A lone tryptophan, the only one in its chain, lies in a loop at the binding site of this target, a DUF255 domain-containing protein from Campylobacterales. The starting design is a 74-residue minibinder that meets the site with two helices.

Target sequence: MIKHLLLISVFFSFACAGHIHWYGSYSNAFKTAQKEHKPMMVLLVKKECRPCSDMIRKYFMDQPYVDLLDQKVVSVIVVSGGRASYPIELFYSTIFPTLFFVDSQNESFLTEPFYGTIDGNRLQNEIGRILSLEQ

Starting binder sequence: SELEENFLKTQEYLANKIQSTYKELQEAYELYDAGKLGGEELEEIEDRIFDLIVETAEYESEAQAEIDEYEANQ

The structures and binding effects described here all come from computation, and none was measured in a laboratory. Each design is built on the reference, the best binder so far, and compared with it. Target residues are labelled as such, and all others belong to the binder.

## Design 1: F50M/E58D

On helix 2, F50 packs against target V45, C49, C52, S53 and I56, while E58 lies against target K47 and V79. What happens when the ring becomes a flexible methionine and the acid is shortened?

Result: The pair is predicted to impair binding severely. No reliable pose emerges, so there are no new contacts to read. Losing a well-surrounded ring is a plausible cause, but either change could contribute.

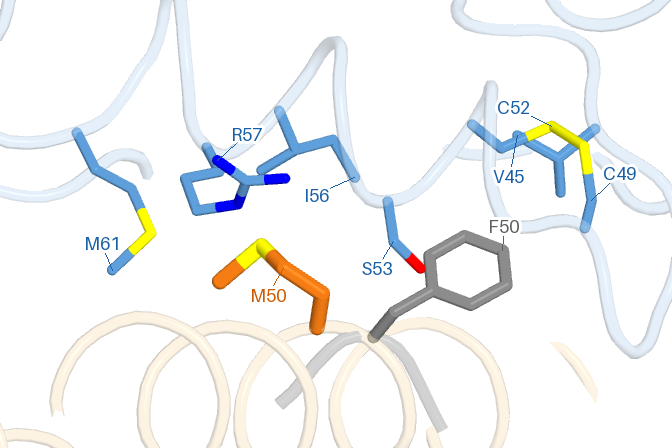
F50M is shown near target V45, C49, C52 and I56, with the old side chain gray, the new one orange and target residues blue. The close-ups each come from a single predicted structure, whose polar contacts are dashed; the text goes by what most predictions agree on, which may be fewer bonds.

## Design 2: E58L

E58 rests against target K47 and V79. How does a leucine, of similar size but uncharged, fare there?

Result: Predicted affinity is about the same, and the reference stands. L58 keeps target V79 and lets go of target K47, which suggests that the negative charge is dispensable.

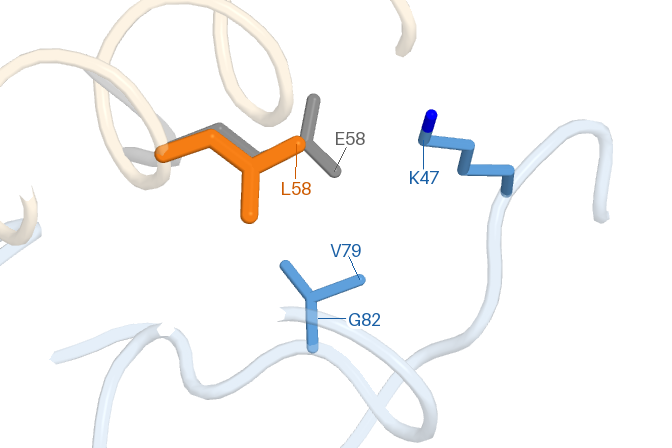
E58L is shown with target K47, V79 and G82.

## Design 3: E43L

Near the start of helix 2, E43 forms a salt bridge with target R50. What follows if leucine replaces it?

Result: This is expected neither to help nor to hurt, and it is not kept. L43 only grazes target R50 and R57. The bridge seems to be worth little, as is common for charge pairs exposed to water.

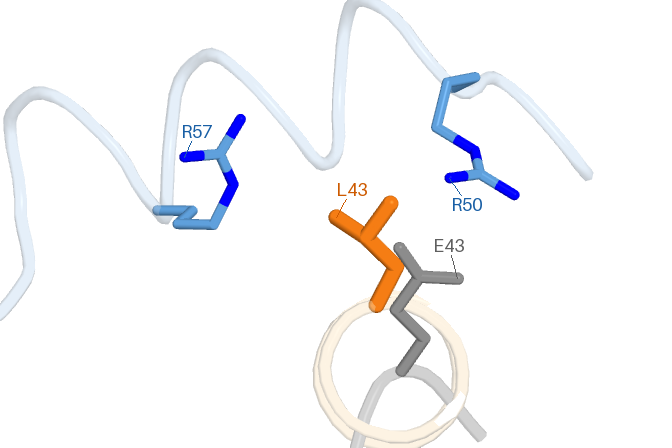
E43L is shown with target R50 and R57.

## Design 4: F50L/A57Y

F50 sits among target V45, C49, C52, S53 and I56, and two turns along, A57 touches target I77. What comes of shrinking the first side chain and enlarging the second?

Result: Affinity is expected to fall sharply, and the binder cannot be placed with confidence. Leucine may underfill the ring's space, tyrosine may crowd target I77, or both may happen.

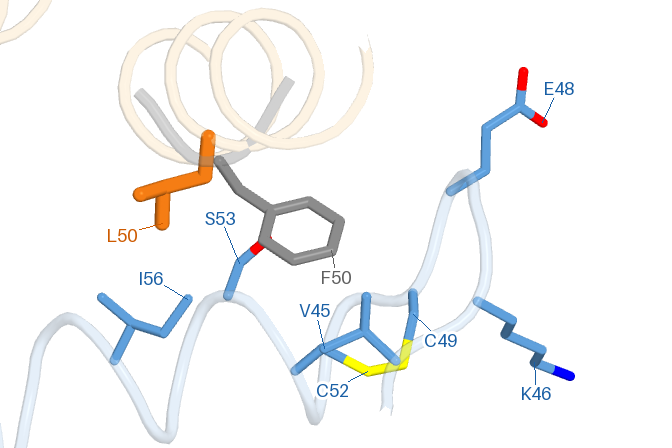
F50L is shown among target V45, C49, C52, S53 and I56.

## Design 5: Y22P

In helix 1, Y22 leans on target H19 and M61. What does proline do in its place?

Result: The change is expected to hurt. P22 holds no lasting contact, and the binder shifts. Y29 reaches target M61, but I53 loses target W22 and I77, and A57 also loses the latter. Proline removes the ring and tends to bend helices, either of which could unsettle the interface.

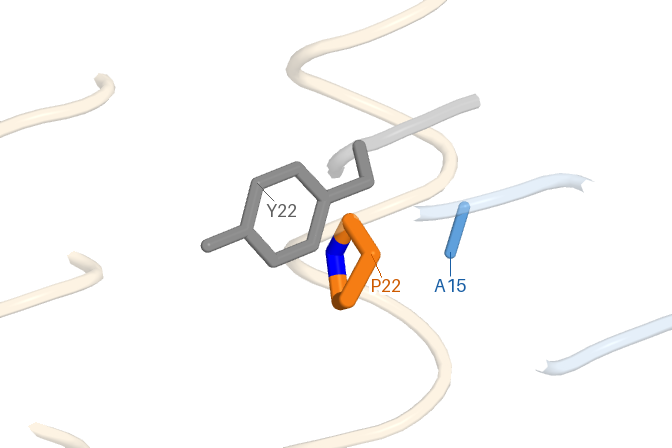
Y22P is shown near target A15, with the old binder laid onto the new pose.

## Design 6: I53L

I53, in the middle of helix 2, packs against the target's tryptophan, W22, and against target I77. Does it matter if the same atoms are rearranged into leucine?

Result: I53L is predicted to improve binding, and this design becomes the reference. L53 keeps both partners. As the pose adjusts, A57 meets target G24, and E60 packs against target S25 and hydrogen-bonds to its backbone. Leucine branches farther from the main chain, which may let the helix settle more snugly against this loop.

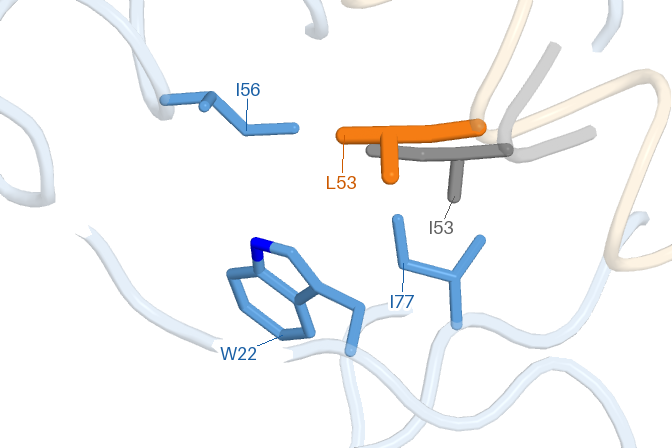
I53L is shown with target W22, I56 and I77.

## Design 7: S1V/Q11F

S1, at the binder's tip, has no stable partner, and Q11 in helix 1 just brushes target S9. What is the effect of making both hydrophobic?

Result: Together they are expected to reduce affinity. Neither new side chain engages the target. In a shifted pose, V54 gains target V79, while E58 loses target K47 and A65 loses target R83. The cost may lie in that shift, and it cannot be assigned to one change.

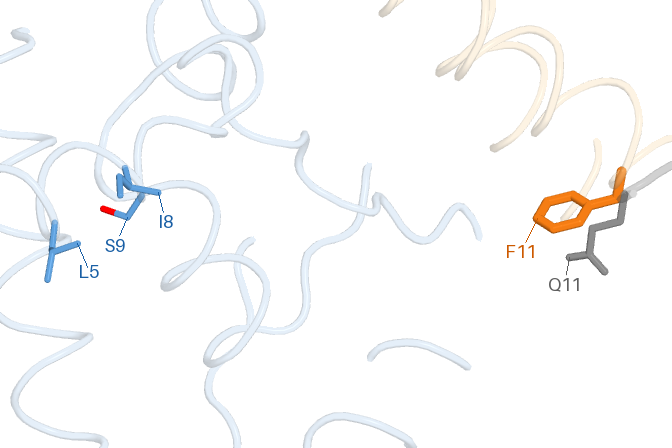
Q11F is shown with target L5, I8 and S9.

## Design 8: E4M/A15L

In helix 1, E4 touches target M1 and I2 and hydrogen-bonds to the latter's backbone, whereas A15 has no regular contact. What do methionine and leucine bring?

Result: Predicted binding hardly moves, so neither is carried forward. Both new side chains stay clear of the target, while packing elsewhere is reshuffled. The hold on the target's first residues therefore looks expendable.

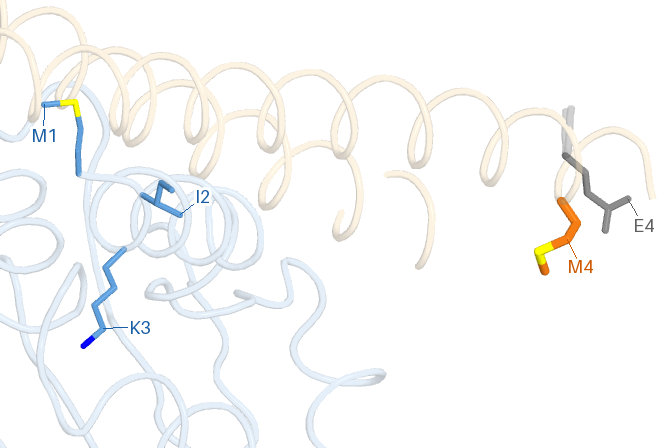
E4M is shown with target M1, I2 and K3.

## Design 9: Y22Q

In the current reference, Y22 packs against target H19. How does glutamine, polar and without a ring, compare?

Result: Y22Q is predicted to impair binding greatly. Q22 lies against target A17 instead, and F50 picks up target C49. Glutamine suits helices, so the loss probably reflects the missing aromatic surface, which proline also lacks.

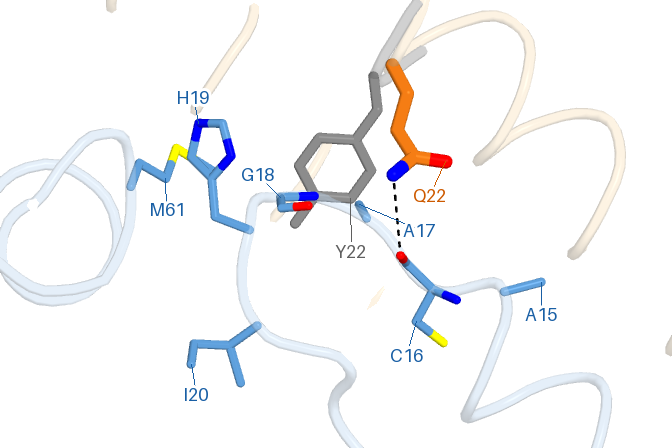
Y22Q is shown near target A17, H19 and M61.

## Design 10: A63R/A65H

Late in helix 2, A63 makes no consistent contact and A65 touches target R83. What if both become larger and polar?

Result: No real difference in affinity is expected, and the alanines stay. R63 finds no partner, H65 still touches target R83, and a shift brings L25 onto target M61. The added bulk appears to be tolerated without being useful.

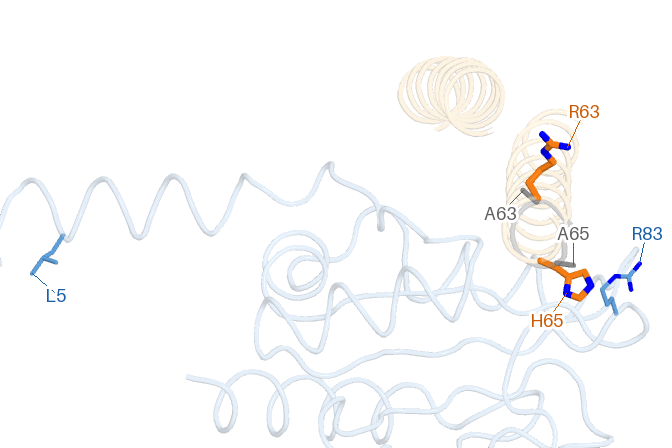
A63R/A65H is shown with target L5 and R83.

## Design 11: Y22S

Serine keeps a hydroxyl but lacks the ring of Y22, the residue packed against target H19. How does that exchange turn out?

Result: The model predicts impaired binding. S22 only skims target F14 and A15, although V54 gains target V79. A hydroxyl on so short a side chain apparently cannot stand in for tyrosine's reach and surface.

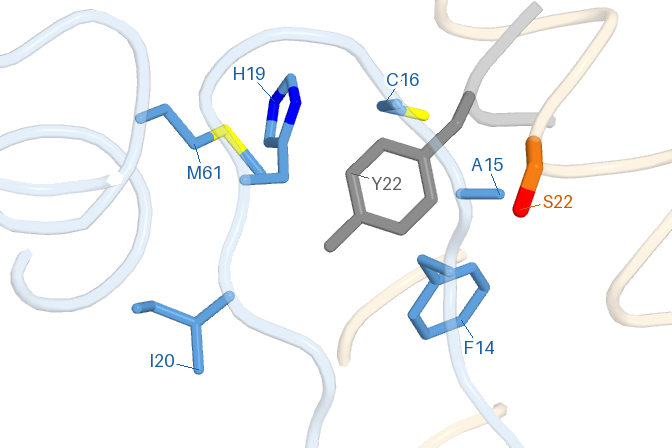
Y22S is shown near target F14, A15 and H19.

## Design 12: I67L

Toward the end of helix 2, I67 contacts target I2. What does the swap from isoleucine to leucine do here?

Result: It is expected to leave affinity about where it was, and it is set aside. L67 has no persistent contact, and E60 stops packing against target S25. As in design 8, touching the start of the target chain seems to count for little.

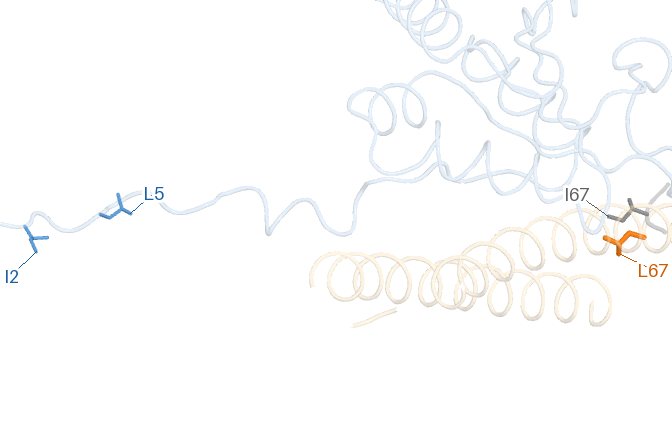
I67L is shown with target I2 and L5.

## Design 13: S1R/Y22S

S1 has no settled contact, and Y22 rests on target H19. What happens when an arginine at the tip accompanies serine at position 22?

Result: The combination is expected to hurt badly. S22 hydrogen-bonds to the backbone of target C16, and R1 finds no partner. The drop exceeds that for Y22S alone, suggesting an added cost from S1R that the contacts do not explain.

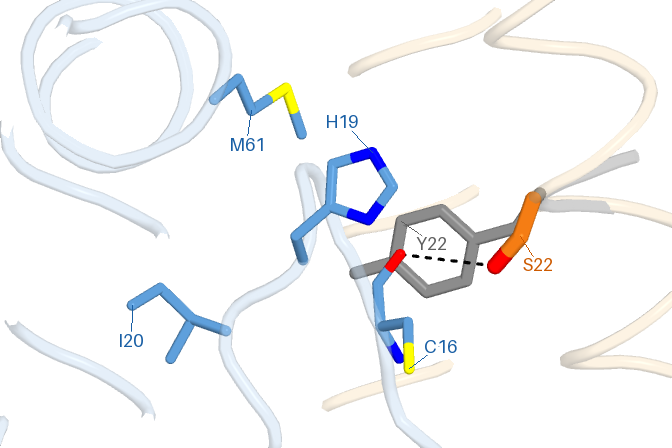
Y22S is shown with target C16, H19, I20 and M61.

## Design 14: Y22Q/F50Y

Y22 touches target H19, and F50 lies among target V45, C52, S53 and I56. What if the first becomes glutamine while the second gains a hydroxyl?

Result: This design is expected to reduce affinity. Q22 stays on target H19. Y50 trades target V45 for target C49 and hydrogen-bonds to the backbone of target K46. The loss is milder than with Y22Q alone, so tyrosine may compensate in part, though F50Y is not tested by itself.

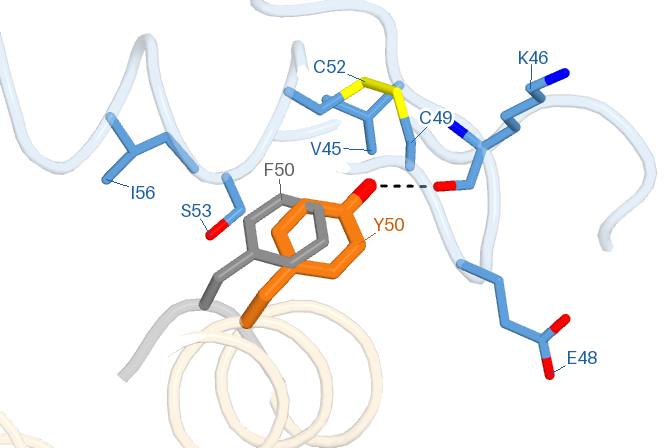
F50Y is shown among target V45, K46, C49, C52 and I56.

## Design 15: Q11M

Q11 makes only glancing contact with target S9. How does methionine, similar in length but nonpolar, perform?

Result: Q11M is expected to enhance affinity, and it joins I53L in the reference. M11 itself has no steady partner, but the pose moves. L53 gains target I56, V54 gains target V79 and Q64 hydrogen-bonds to target N28, while A57 and A65 lose target G24 and R83, respectively. The benefit seems indirect, perhaps through better seating of helix 2.

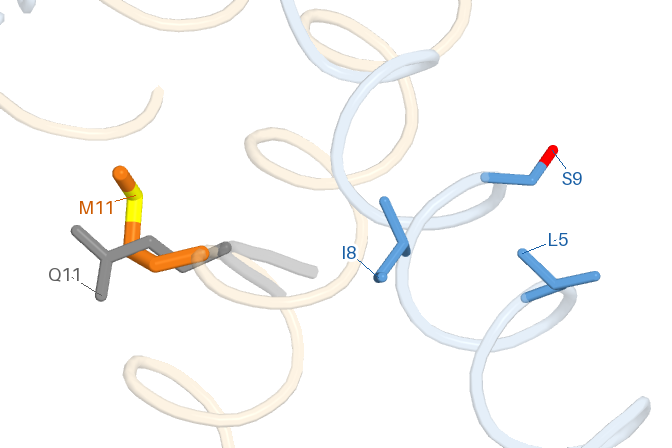
Q11M is shown with target L5, I8 and S9.

## Design 16: L53Y/E60S

L53 now packs against target W22, I56 and I77, and E60 hydrogen-bonds to the backbone of target G24 and S25. What comes of a larger residue at 53 and a smaller one at 60?

Result: These changes are predicted to impair binding strongly. In a shifted pose, both new residues keep the same neighbours, but S60 makes neither hydrogen bond. The lost bonds or crowding by tyrosine could be responsible, and this design cannot separate the two.

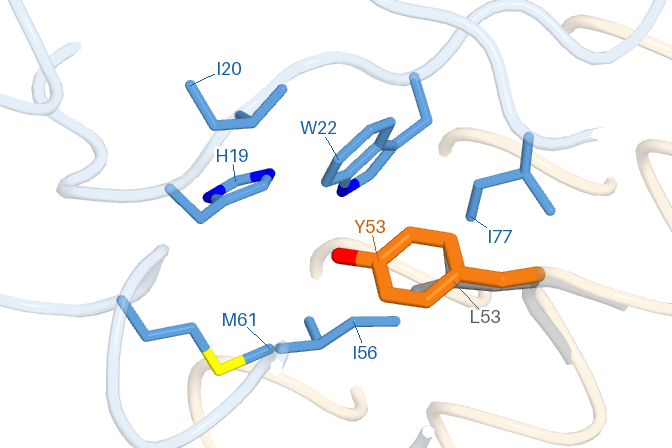
L53Y is shown near target W22, I56 and I77.

## Design 17: L42E/E43K

Early in helix 2, L42 has no stable target contact and E43 pairs with target R50. What follows from adding a charge at 42 and reversing the one at 43?

Result: The pair is expected to help, and both changes enter the reference. Neither new residue holds the target, so the salt bridge is gone. The binder repositions, with Y29 meeting target C16 and H19 and Y32 meeting target M61, as Y22 leaves target H19 and M61. This new aromatic packing may explain the gain, but neither change can be credited alone.

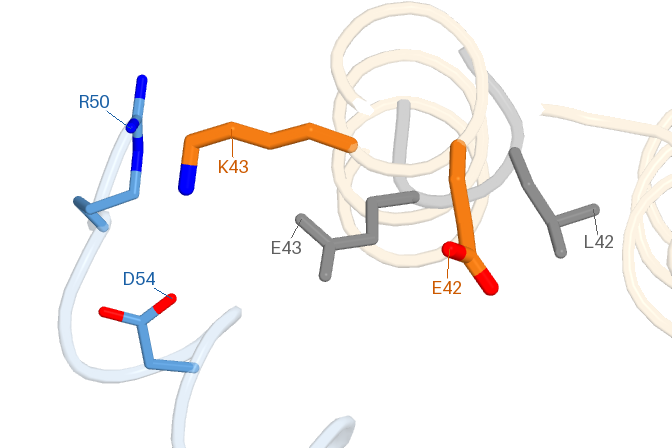
L42E/E43K is shown with target R50 and D54, with the old binder laid onto the new pose.

## Design 18: K36L/A65L

K36, in the loop between the helices, has no lasting partner, while A65 touches target R83 in this reference. What does leucine do at both positions?

Result: Binding is predicted to improve, and both changes are kept. L36 stays off the target, while L65 packs against target R83 and S85. Leucine's longer nonpolar reach may suit this loop, although K36L could contribute indirectly.

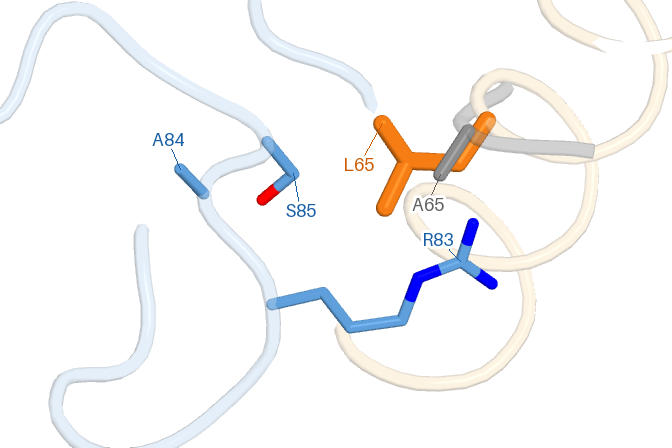
A65L is shown with target R83, A84 and S85.

## What the predictions favor

The best design overall is design 18, which carries Q11M/K36L/L42E/E43K/I53L/A65L. It is predicted to bind far better than the starting design, and its interface is modelled with confidence.

Final binder sequence: SELEENFLKTMEYLANKIQSTYKELQEAYELYDAGLLGGEEEKEIEDRIFDLLVETAEYESEAQLEIDEYEANQ

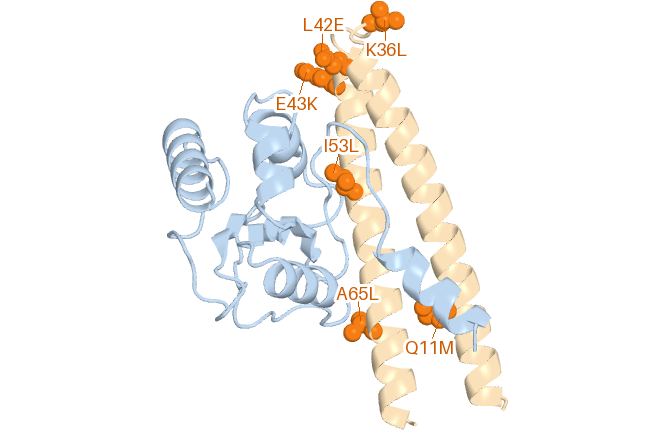
The whole final complex is shown with the target pale blue, the binder pale orange and the side chains that differ from the start as orange spheres.

The predictions favor a hydrophobic stripe along helix 2. An aromatic ring at 50 sits among target V45, C49, C52, S53 and I56. Leucine, preferred to isoleucine at 53, covers target W22, I56 and I77, with V54 on target V79 and the small A57 on target I77. Leucine at 65 may extend this packing to target R83 and S85.

Acidic residues border the stripe. E60 hydrogen-bonds to the backbone of target G24, E46 pairs with target R57, D47 with target R50, and E66 and E69 with target R83, though none is tested alone. The acids at 43 and 58 appear optional.

On helix 1, the predictions favor methionine at 11 and tyrosine at 22, which end up on target F11 and F14, respectively. Farther along, Y29 and Y32 cover target H19 and M61 between them.

The clearest thing to avoid is replacing Y22, since every substitute tried lowers predicted affinity. Removing the ring at 50, placing tyrosine at 53 or 57, and shortening E60 also look risky, although that evidence comes only from paired changes.